Engineer: The target is a DUF5063 domain-containing protein from Gammaproteobacteria: MNIEASIKEFVDFILVESVDGDDLGLLLEHLDKLPIIVSSAKFTFDEKEYADTPSKDYKTIRSKIESRFPKIGYYNTVLEISEKLENTEISVGDAVDDLADIVGDLLDVLWYFKNTSEDDALWHLEQSYISHWGLHLRSIQLYLHDLWW

The starting nanobody, numbered sequentially along its chain, is: QVQLVESGGGLVQPGGSLRLSCAASGFDLDDYTMNWVRQPPGKGLEWVSDIFGFFNYATYADSVEGRFTIIRDNDKKMVYLQMTSLKTEDTAVYYCARGDWLSDSPDDLDGLDYEGQGTQVTVSS

Computed backbone of the complex, before any changes:
Amino acid sequence: MNIEASIKEFVDFILVESVDGDDLGLLLEHLDKLPIIVSSAKFTFDEKEYADTPSKDYKTIRSKIESRFPKIGYYNTVLEISEKLENTEISVGDAVDDLADIVGDLLDVLWYFKNTSEDDALWHLEQSYISHWGLHLRSIQLYLHDLWW
Amino acid sequence: QVQLVESGGGLVQPGGSLRLSCAASGFDLDDYTMNWVRQPPGKGLEWVSDIFGFFNYATYADSVEGRFTIIRDNDKKMVYLQMTSLKTEDTAVYYCARGDWLSDSPDDLDGLDYEGQGTQVTVSS
């Protein structure tokens, strides 16, 4: 599997491809591939110090996602998943923000592929999945599954 | 109908400054990496600078770093090249070129989208 190419294909689908409308089935298929891509990453931690990733244009990223997927939006979710069933706090998910968070972290990974090392990029792919965009992924997947099935 | 129209070139003395402009139409500017590429007299294409689509990030050829600044204005659909401390070696036709939003342009300059005629910069005493 070419991980860099697979990540680029996902980002292209979300931000750049100009297709008619609102094919949420294709969106769900692309989202479902991401955990497999992450699980295929093999790397040795790269101890070199590199510059931080540049800032991203979140306004543009969000605007393109809203335009690309006009039928997704806000949904109910919980603030924290835990085994404590008492005092569960309801929260509001934002599917556009979920995609922007996923894509934003994957843009950083693509930047690392070009500007650092393959091992460093793969480490960031795994770490960002574990610590940040993985939760957004599962949240939007559940929303989309319930919405269309 | 992608269009890229370069302007702002001219004759300038060494040490002078110029600002080149590239007017873009027919596409969303932020979906692409935008490049400045130059062709010195009797030579092939030489990459100058790029600015990435979804990042606030620009890179420069070693020969121009610290002297040139690439600027993207998505609202006006413009890309600029602010040139300072110009040298006779900077004499060239300057082209604005479109690459894939993450493409690294130094390796394949012929693969970029060139739609304009370029703008001539001449640095001479």
């Amino acid at each position: 599997m070419n991980i860099e190419a697979s990540i680029k294909e996902f980002v292209d689908f979300i931000l750049v491809e100009s297709v008619d409308g609102d094919d949420l089935g294709l969106l769900l298929e692309h989202l479902d591939k991401l955990p497999i891509i992450v699980s295929s990453a093999k790397f040795t931690f790269d101890e070199k110090e590199y510059a931080d990733t540049p800032s991203k244009d979140y306004k543009t990223i969000r605007s393109k996602i809203e335009s690309r997927f006009p039928k997704i939006g806000y949904y109910n979710t919980v603030l924290e998943i835990s085994e404590k069933l008492e005092n569960t706090e309801i929260s509001v998910g934002d599917a556009v923000d979920d995609l922007a968070d996923i894509v934003g972290d994957l843009l950083d990974v693509l930047w690392y592929f070009k500007n650092t090392s393959e091992d460093d990029a793969l480490w960031h792919l795994e770490q960002s999945y574990i610590s940040h965009w993985g939760l957004h992924l599962r949240s939007i997947q559940l929303y989309l599954h319930d919405l269309w099935w | 109908q992608v269009q890229l129209v370069e302007s702002g070139g001219g004759l300038v003395q060494p040490g002078g400054s110029l600002r080149l402009s590239c007017a873009a139409s027919g596409f969303d500017l932020d979906d692409y990496t935008m490049n400045w590429v130059r062709q010195p007299p009797g030579k092939g294409l030489e990459w100058v600078s790029d600015i990435f689509g979804f990042f606030n990030y620009a890179t420069y050829a070693d020969s121009v770093e610290g002297r040139f600044t690439i600027i993207r204005d998505n609202d006006k659909k413009m890309v600029y090249l602010q040139m300072t401390s110009l040298k006779t070696e900077d004499t060239a036709v300057y082209y604005c070129a479109r690459g894939d939003w993450l493409s690294d342009s130094p390796d394949d300059l012929d693969g970029l989208d060139y739609e304009g005629q370029g703008t001539q910069v001449t640095v001479s005493s």

Analyst: Every structure and effect on binding described here comes from computation rather than measurement.

Engineer: What does D31S do to the binder?

Analyst: It is predicted to be tolerated, with no real change, so the starting design remains the baseline. Aspartate rests against target V16 and forms a salt bridge with target K64. Serine hydrogen-bonds to that lysine instead, which may compensate. Binder Y57 also loses contact with target W111, and binder W101 with target V16.

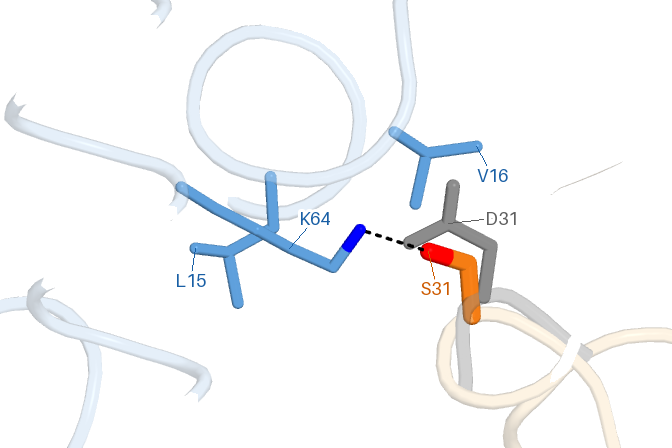
D31S near target L15, V16 and K64, with the old side chain gray, the new one orange and target residues blue. Here and below, any dashes link polar atoms that lie close in one sampled model; the text follows the consensus of the predictions, so the two can differ.

Engineer: How about N56R?

Analyst: That gives a poorer predicted binder and is not kept. Asparagine hydrogen-bonds to target loop residue S55, including through their backbones. The arginine variant cannot be placed reliably, so its contacts offer no explanation.

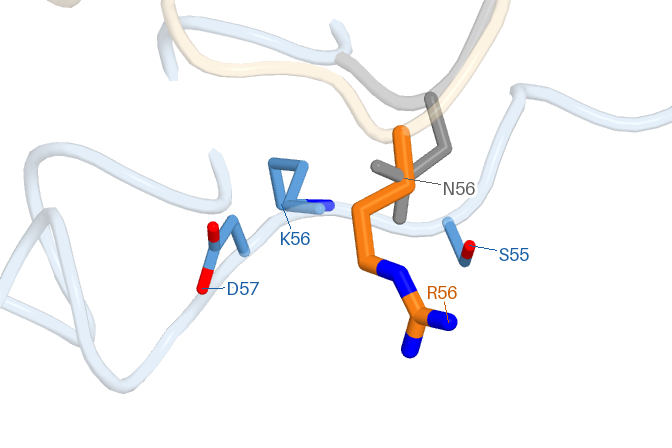
N56R beside target S55, K56 and D57.

Engineer: And W101R?

Analyst: It is predicted to be severely damaging, so tryptophan stays. Its ring lies against target helix residues K8, V11, D12, V16, L107 and L110, and it hydrogen-bonds to D12. The variant has no dependable pose, but a flexible, charged side chain probably replaces that broad nonpolar surface badly.

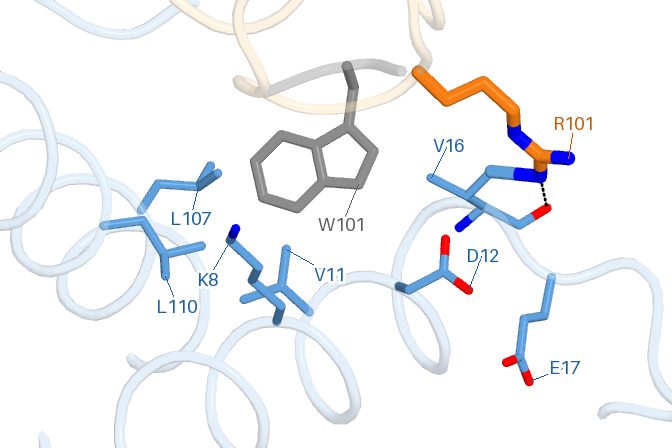
W101R among target K8, V11, D12, V16, L107 and L110.

Engineer: What happens with F54I?

Analyst: The result is a far poorer predicted binder and is discarded. Phenylalanine nestles against target L15, V16, K64 and L107. The isoleucine variant's placement is uncertain, though the loss suggests that hydrophobicity alone is insufficient without the ring's shape and reach.

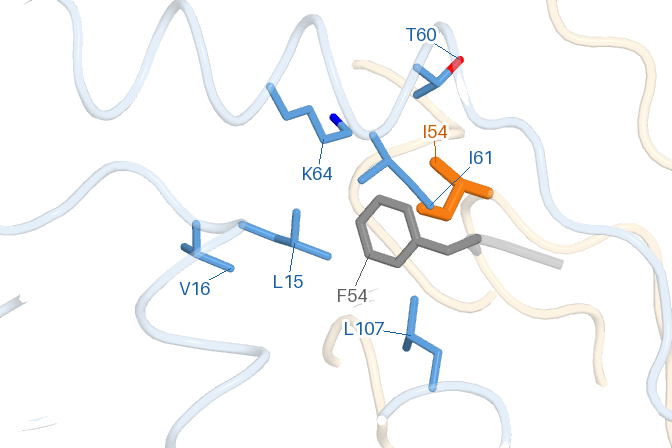
F54I with target L15, V16, K64 and L107.

Engineer: Suppose a step combines D30L/N56S/Y57W.

Analyst: Together they are predicted to be very damaging, and none is retained. In the baseline, binder D30 touches target T60 and pairs with K64, binder N56 bonds to target S55, and binder Y57 lies against target P54 and W111. With no trustworthy model of the new complex, the blame cannot be divided.

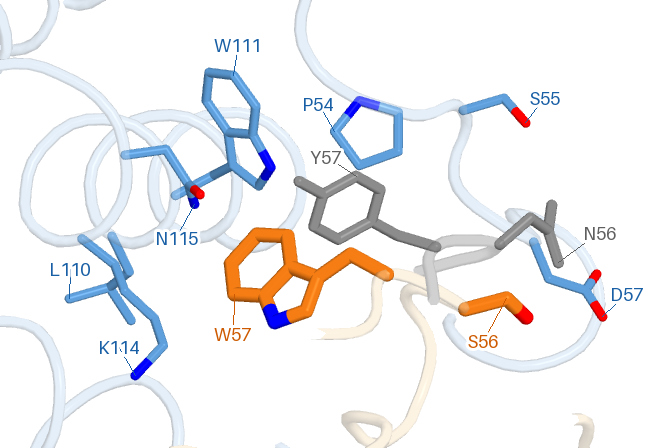
Y57W and N56S near target P54, S55, D57 and W111.

Engineer: What about L102V?

Analyst: Valine makes a much poorer predicted binder, so the baseline stands. Leucine contacts target L110 and K114, with a backbone hydrogen bond to the latter. No reliable pose emerges for valine; perhaps its shorter, beta-branched side chain cannot reach that helix.

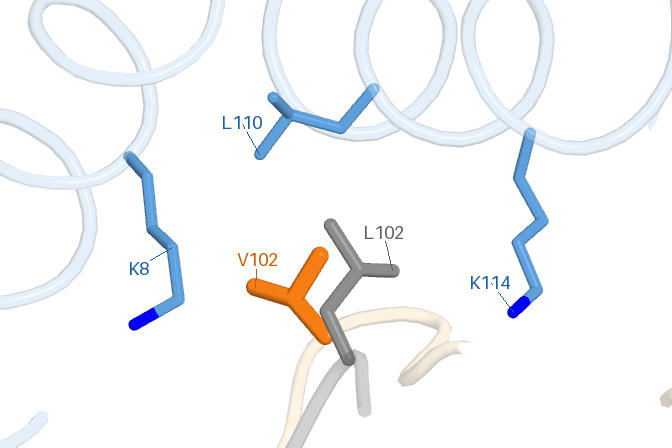
L102V beside target K8, L110 and K114.

Engineer: How does D30T/G53P/N56R fare?

Analyst: It is predicted to be advantageous and becomes the baseline. Binder T30 keeps the contact with target T60 and hydrogen-bonds to K64 in place of the salt bridge. Binder P53 grazes target D57 and T60, where glycine makes no lasting contact, and may stiffen its loop. Binder R56 preserves the backbone bond to target S55 while adding packing and a salt bridge with D57. Elsewhere, binder D104 gains a salt bridge to target K114, and binder Y57 leaves target W111.

Since N56R alone is predicted to be damaging, arginine's value seems to depend on its companions, and no single substitution can take the credit.

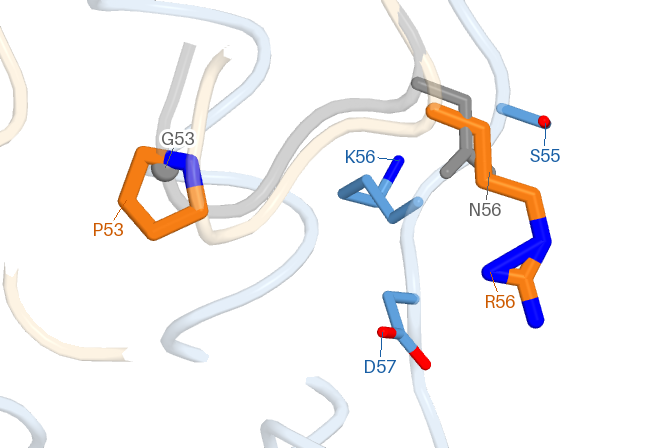
N56R and G53P alongside target S55, K56 and D57.

Engineer: What does L102Y do on that baseline?

Analyst: It yields a better predicted binder and is carried forward. Leucine at this point touches target K8 and L110. Tyrosine keeps those contacts, extends to target E4 and K114, and hydrogen-bonds to E4 and the L110 backbone. Greater reach would explain both this result and valine's. The gain comes despite binder W101 losing contact with target K8 and V16, and binder S103 losing a backbone bond to target K114.

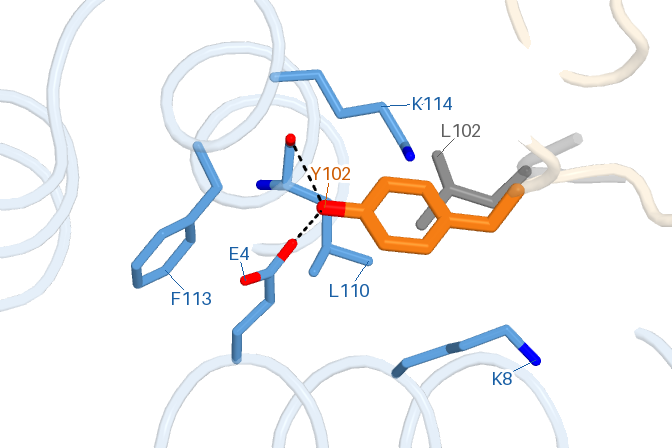
L102Y among target E4, K8, L110, F113 and K114.

Engineer: And next door, S103E?

Analyst: It is predicted to be tolerated but neutral, so serine stays. Either residue only brushes target K114, and glutamate forms no salt bridge despite the nearby positive charge. Binder W101 regains contact with target K8, without a net benefit.

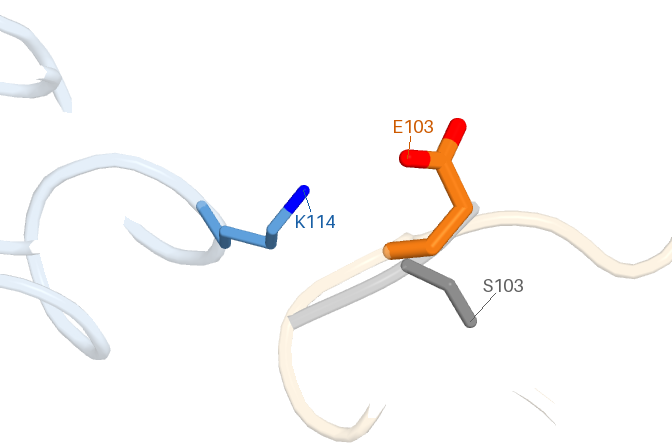
S103E next to target K114.

Engineer: What if D31S comes up again now?

Analyst: This time it is predicted to be advantageous, and it joins the baseline. Serine again trades the salt bridge with target K64 for a hydrogen bond, but here it also keeps the contact with target V16 and bonds to the backbone of L15. The intervening substitutions may position a small hydroxyl side chain more favorably.

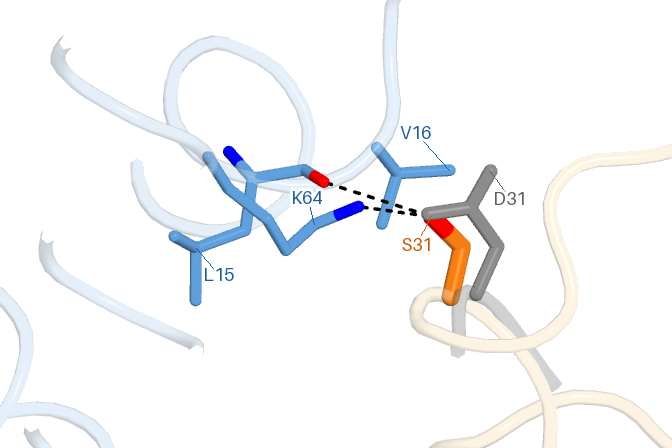
D31S with target L15, V16 and K64.

Engineer: What comes of G111L?

Analyst: Predicted binding is essentially unchanged, so the substitution is tolerated but not adopted. Neither glycine nor leucine makes sustained contact with the target, which probably explains the indifference.

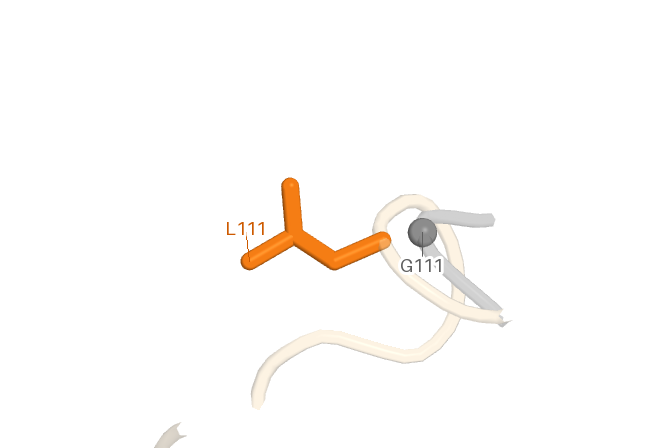
G111L in the binder, with no target residue close enough to draw.

Engineer: Consider D28Y/S31D/Y57E.

Analyst: That step is predicted to be strongly damaging and is dropped. Binder Y28 loses aspartate's salt bridge to target K64 and finds no steady replacement. Binder D31 recovers a bridge to K64 but gives up the bond to the target L15 backbone, undoing the earlier gain. Binder E57 still touches target P54 and adds packing and hydrogen bonds with S55, while binder W101 gains packing against target D12. Those additions evidently do not compensate. The reversal at 31 probably contributes, but the other substitutions' shares are unresolved.

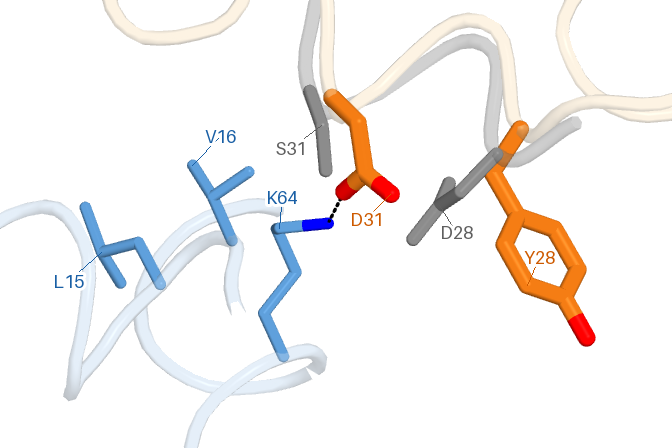
S31D and D28Y near target L15, V16 and K64.

Engineer: What about T30Q/Y57T/Y102F?

Analyst: It is a far poorer predicted binder, and the baseline holds. Binder Q30 touches target T60 but lacks threonine's hydrogen bond to K64, while binder T57 still meets target P54. Binder F102 retains tyrosine's packing without its bonds to target E4 and the L110 backbone. Bonds from binder S31 and R56 to the backbones of target L15 and K56, respectively, also disappear. Lost hydrogen bonding is a plausible cause, though this step does not isolate the tyrosine hydroxyl.

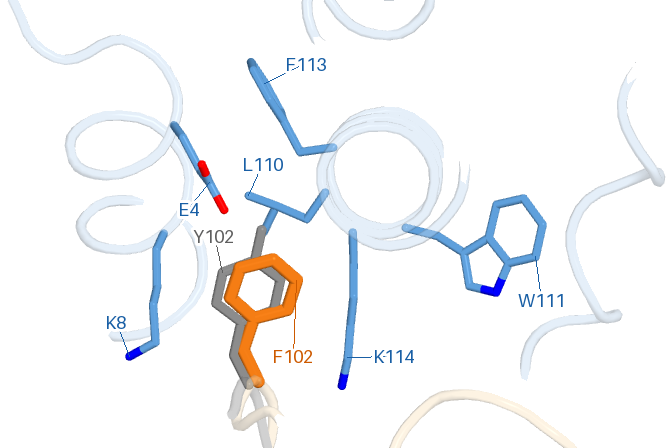
Y102F among target E4, K8, L110 and K114.

Engineer: How does F55P turn out?

Analyst: Proline is predicted to be highly damaging and is rejected. Phenylalanine spans target P54, K56, L107 and W111, whereas proline reaches only P54 and W111. The backbone bonds from binder F54 to target D57 and binder R56 to target S55 also go, as does binder T30's contact with target T60. Proline probably distorts the loop as well as removing aromatic surface.

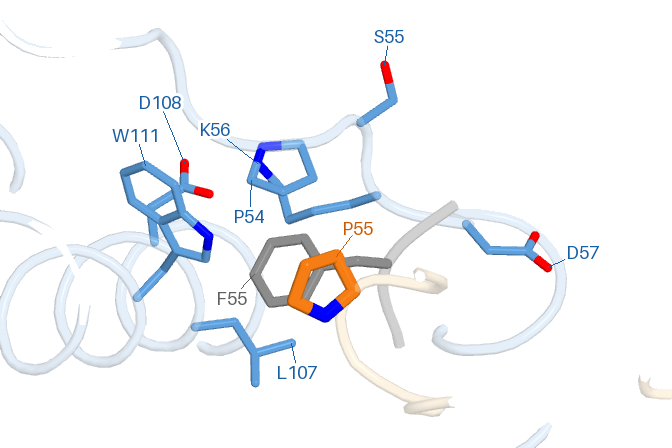
F55P with target P54, S55, K56, D57, L107 and W111.

Engineer: And F52H?

Analyst: Histidine gives a better predicted binder, which becomes the baseline. The contacts do not explain why: neither residue steadily touches the target, and binder S31 even loses its bond to the target L15 backbone.

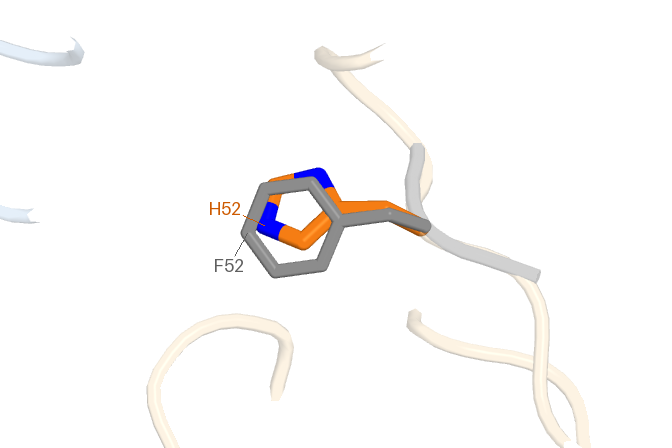
F52H in the binder, with no target residue near enough to show.

Engineer: What does F54R do?

Analyst: It is predicted to be very damaging, so phenylalanine remains. Binder F54 sits against target L15, K64 and L107 and shares a backbone hydrogen bond with target D57. The variant's binding geometry is unresolved, but a positive charge probably fits poorly between leucines and a lysine. Together with the isoleucine result, this points to a preference for the aromatic ring.

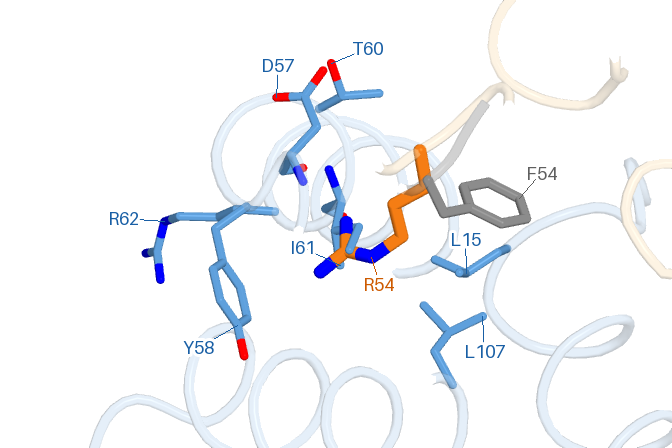
F54R laid onto the earlier design's pose, near target L15, D57, T60, I61 and L107.

Engineer: Which design is best overall?

Analyst: The one carrying D30T/D31S/F52H/G53P/N56R/L102Y. It is a far better predicted binder than the start, with a confidently modelled interface: QVQLVESGGGLVQPGGSLRLSCAASGFDLTSYTMNWVRQPPGKGLEWVSDIHPFFRYATYADSVEGRFTIIRDNDKKMVYLQMTSLKTEDTAVYYCARGDWYSDSPDDLDGLDYEGQGTQVTVSS

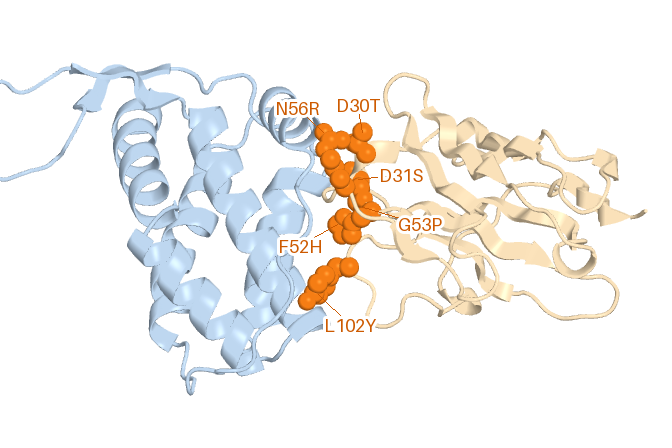
The whole final complex, with the target pale blue, the binder pale orange and side chains that differ from the start as orange spheres.

Engineer: So what does this target want from a binder?

Analyst: The predictions favor an aromatic core: binder F54 against target L15, K64 and L107, binder F55 between the target's P54 loop and W111, and binder W101 over target V11, L107 and L110 with a hydrogen bond to D12. At binder position 102 they favor tyrosine, which combines packing with bonds to target E4 and the L110 backbone.

Around that core, they favor well-placed polar groups. Target K64 takes a salt bridge from binder D28 and hydrogen bonds from the small side chains of T30 and S31, while target K114 pairs with binder D104. Binder R56, accompanied by T30 and P53, pairs with target D57 and keeps the backbone bond to S55. Binder H52 is favored for reasons the contacts leave open.

They argue against replacing the core rings with charged or smaller residues, shortening binder position 102, or putting proline at 55. They also caution against judging a substitution in only one background, since serine at 31 and arginine at 56 both fare differently as the rest of the binder changes.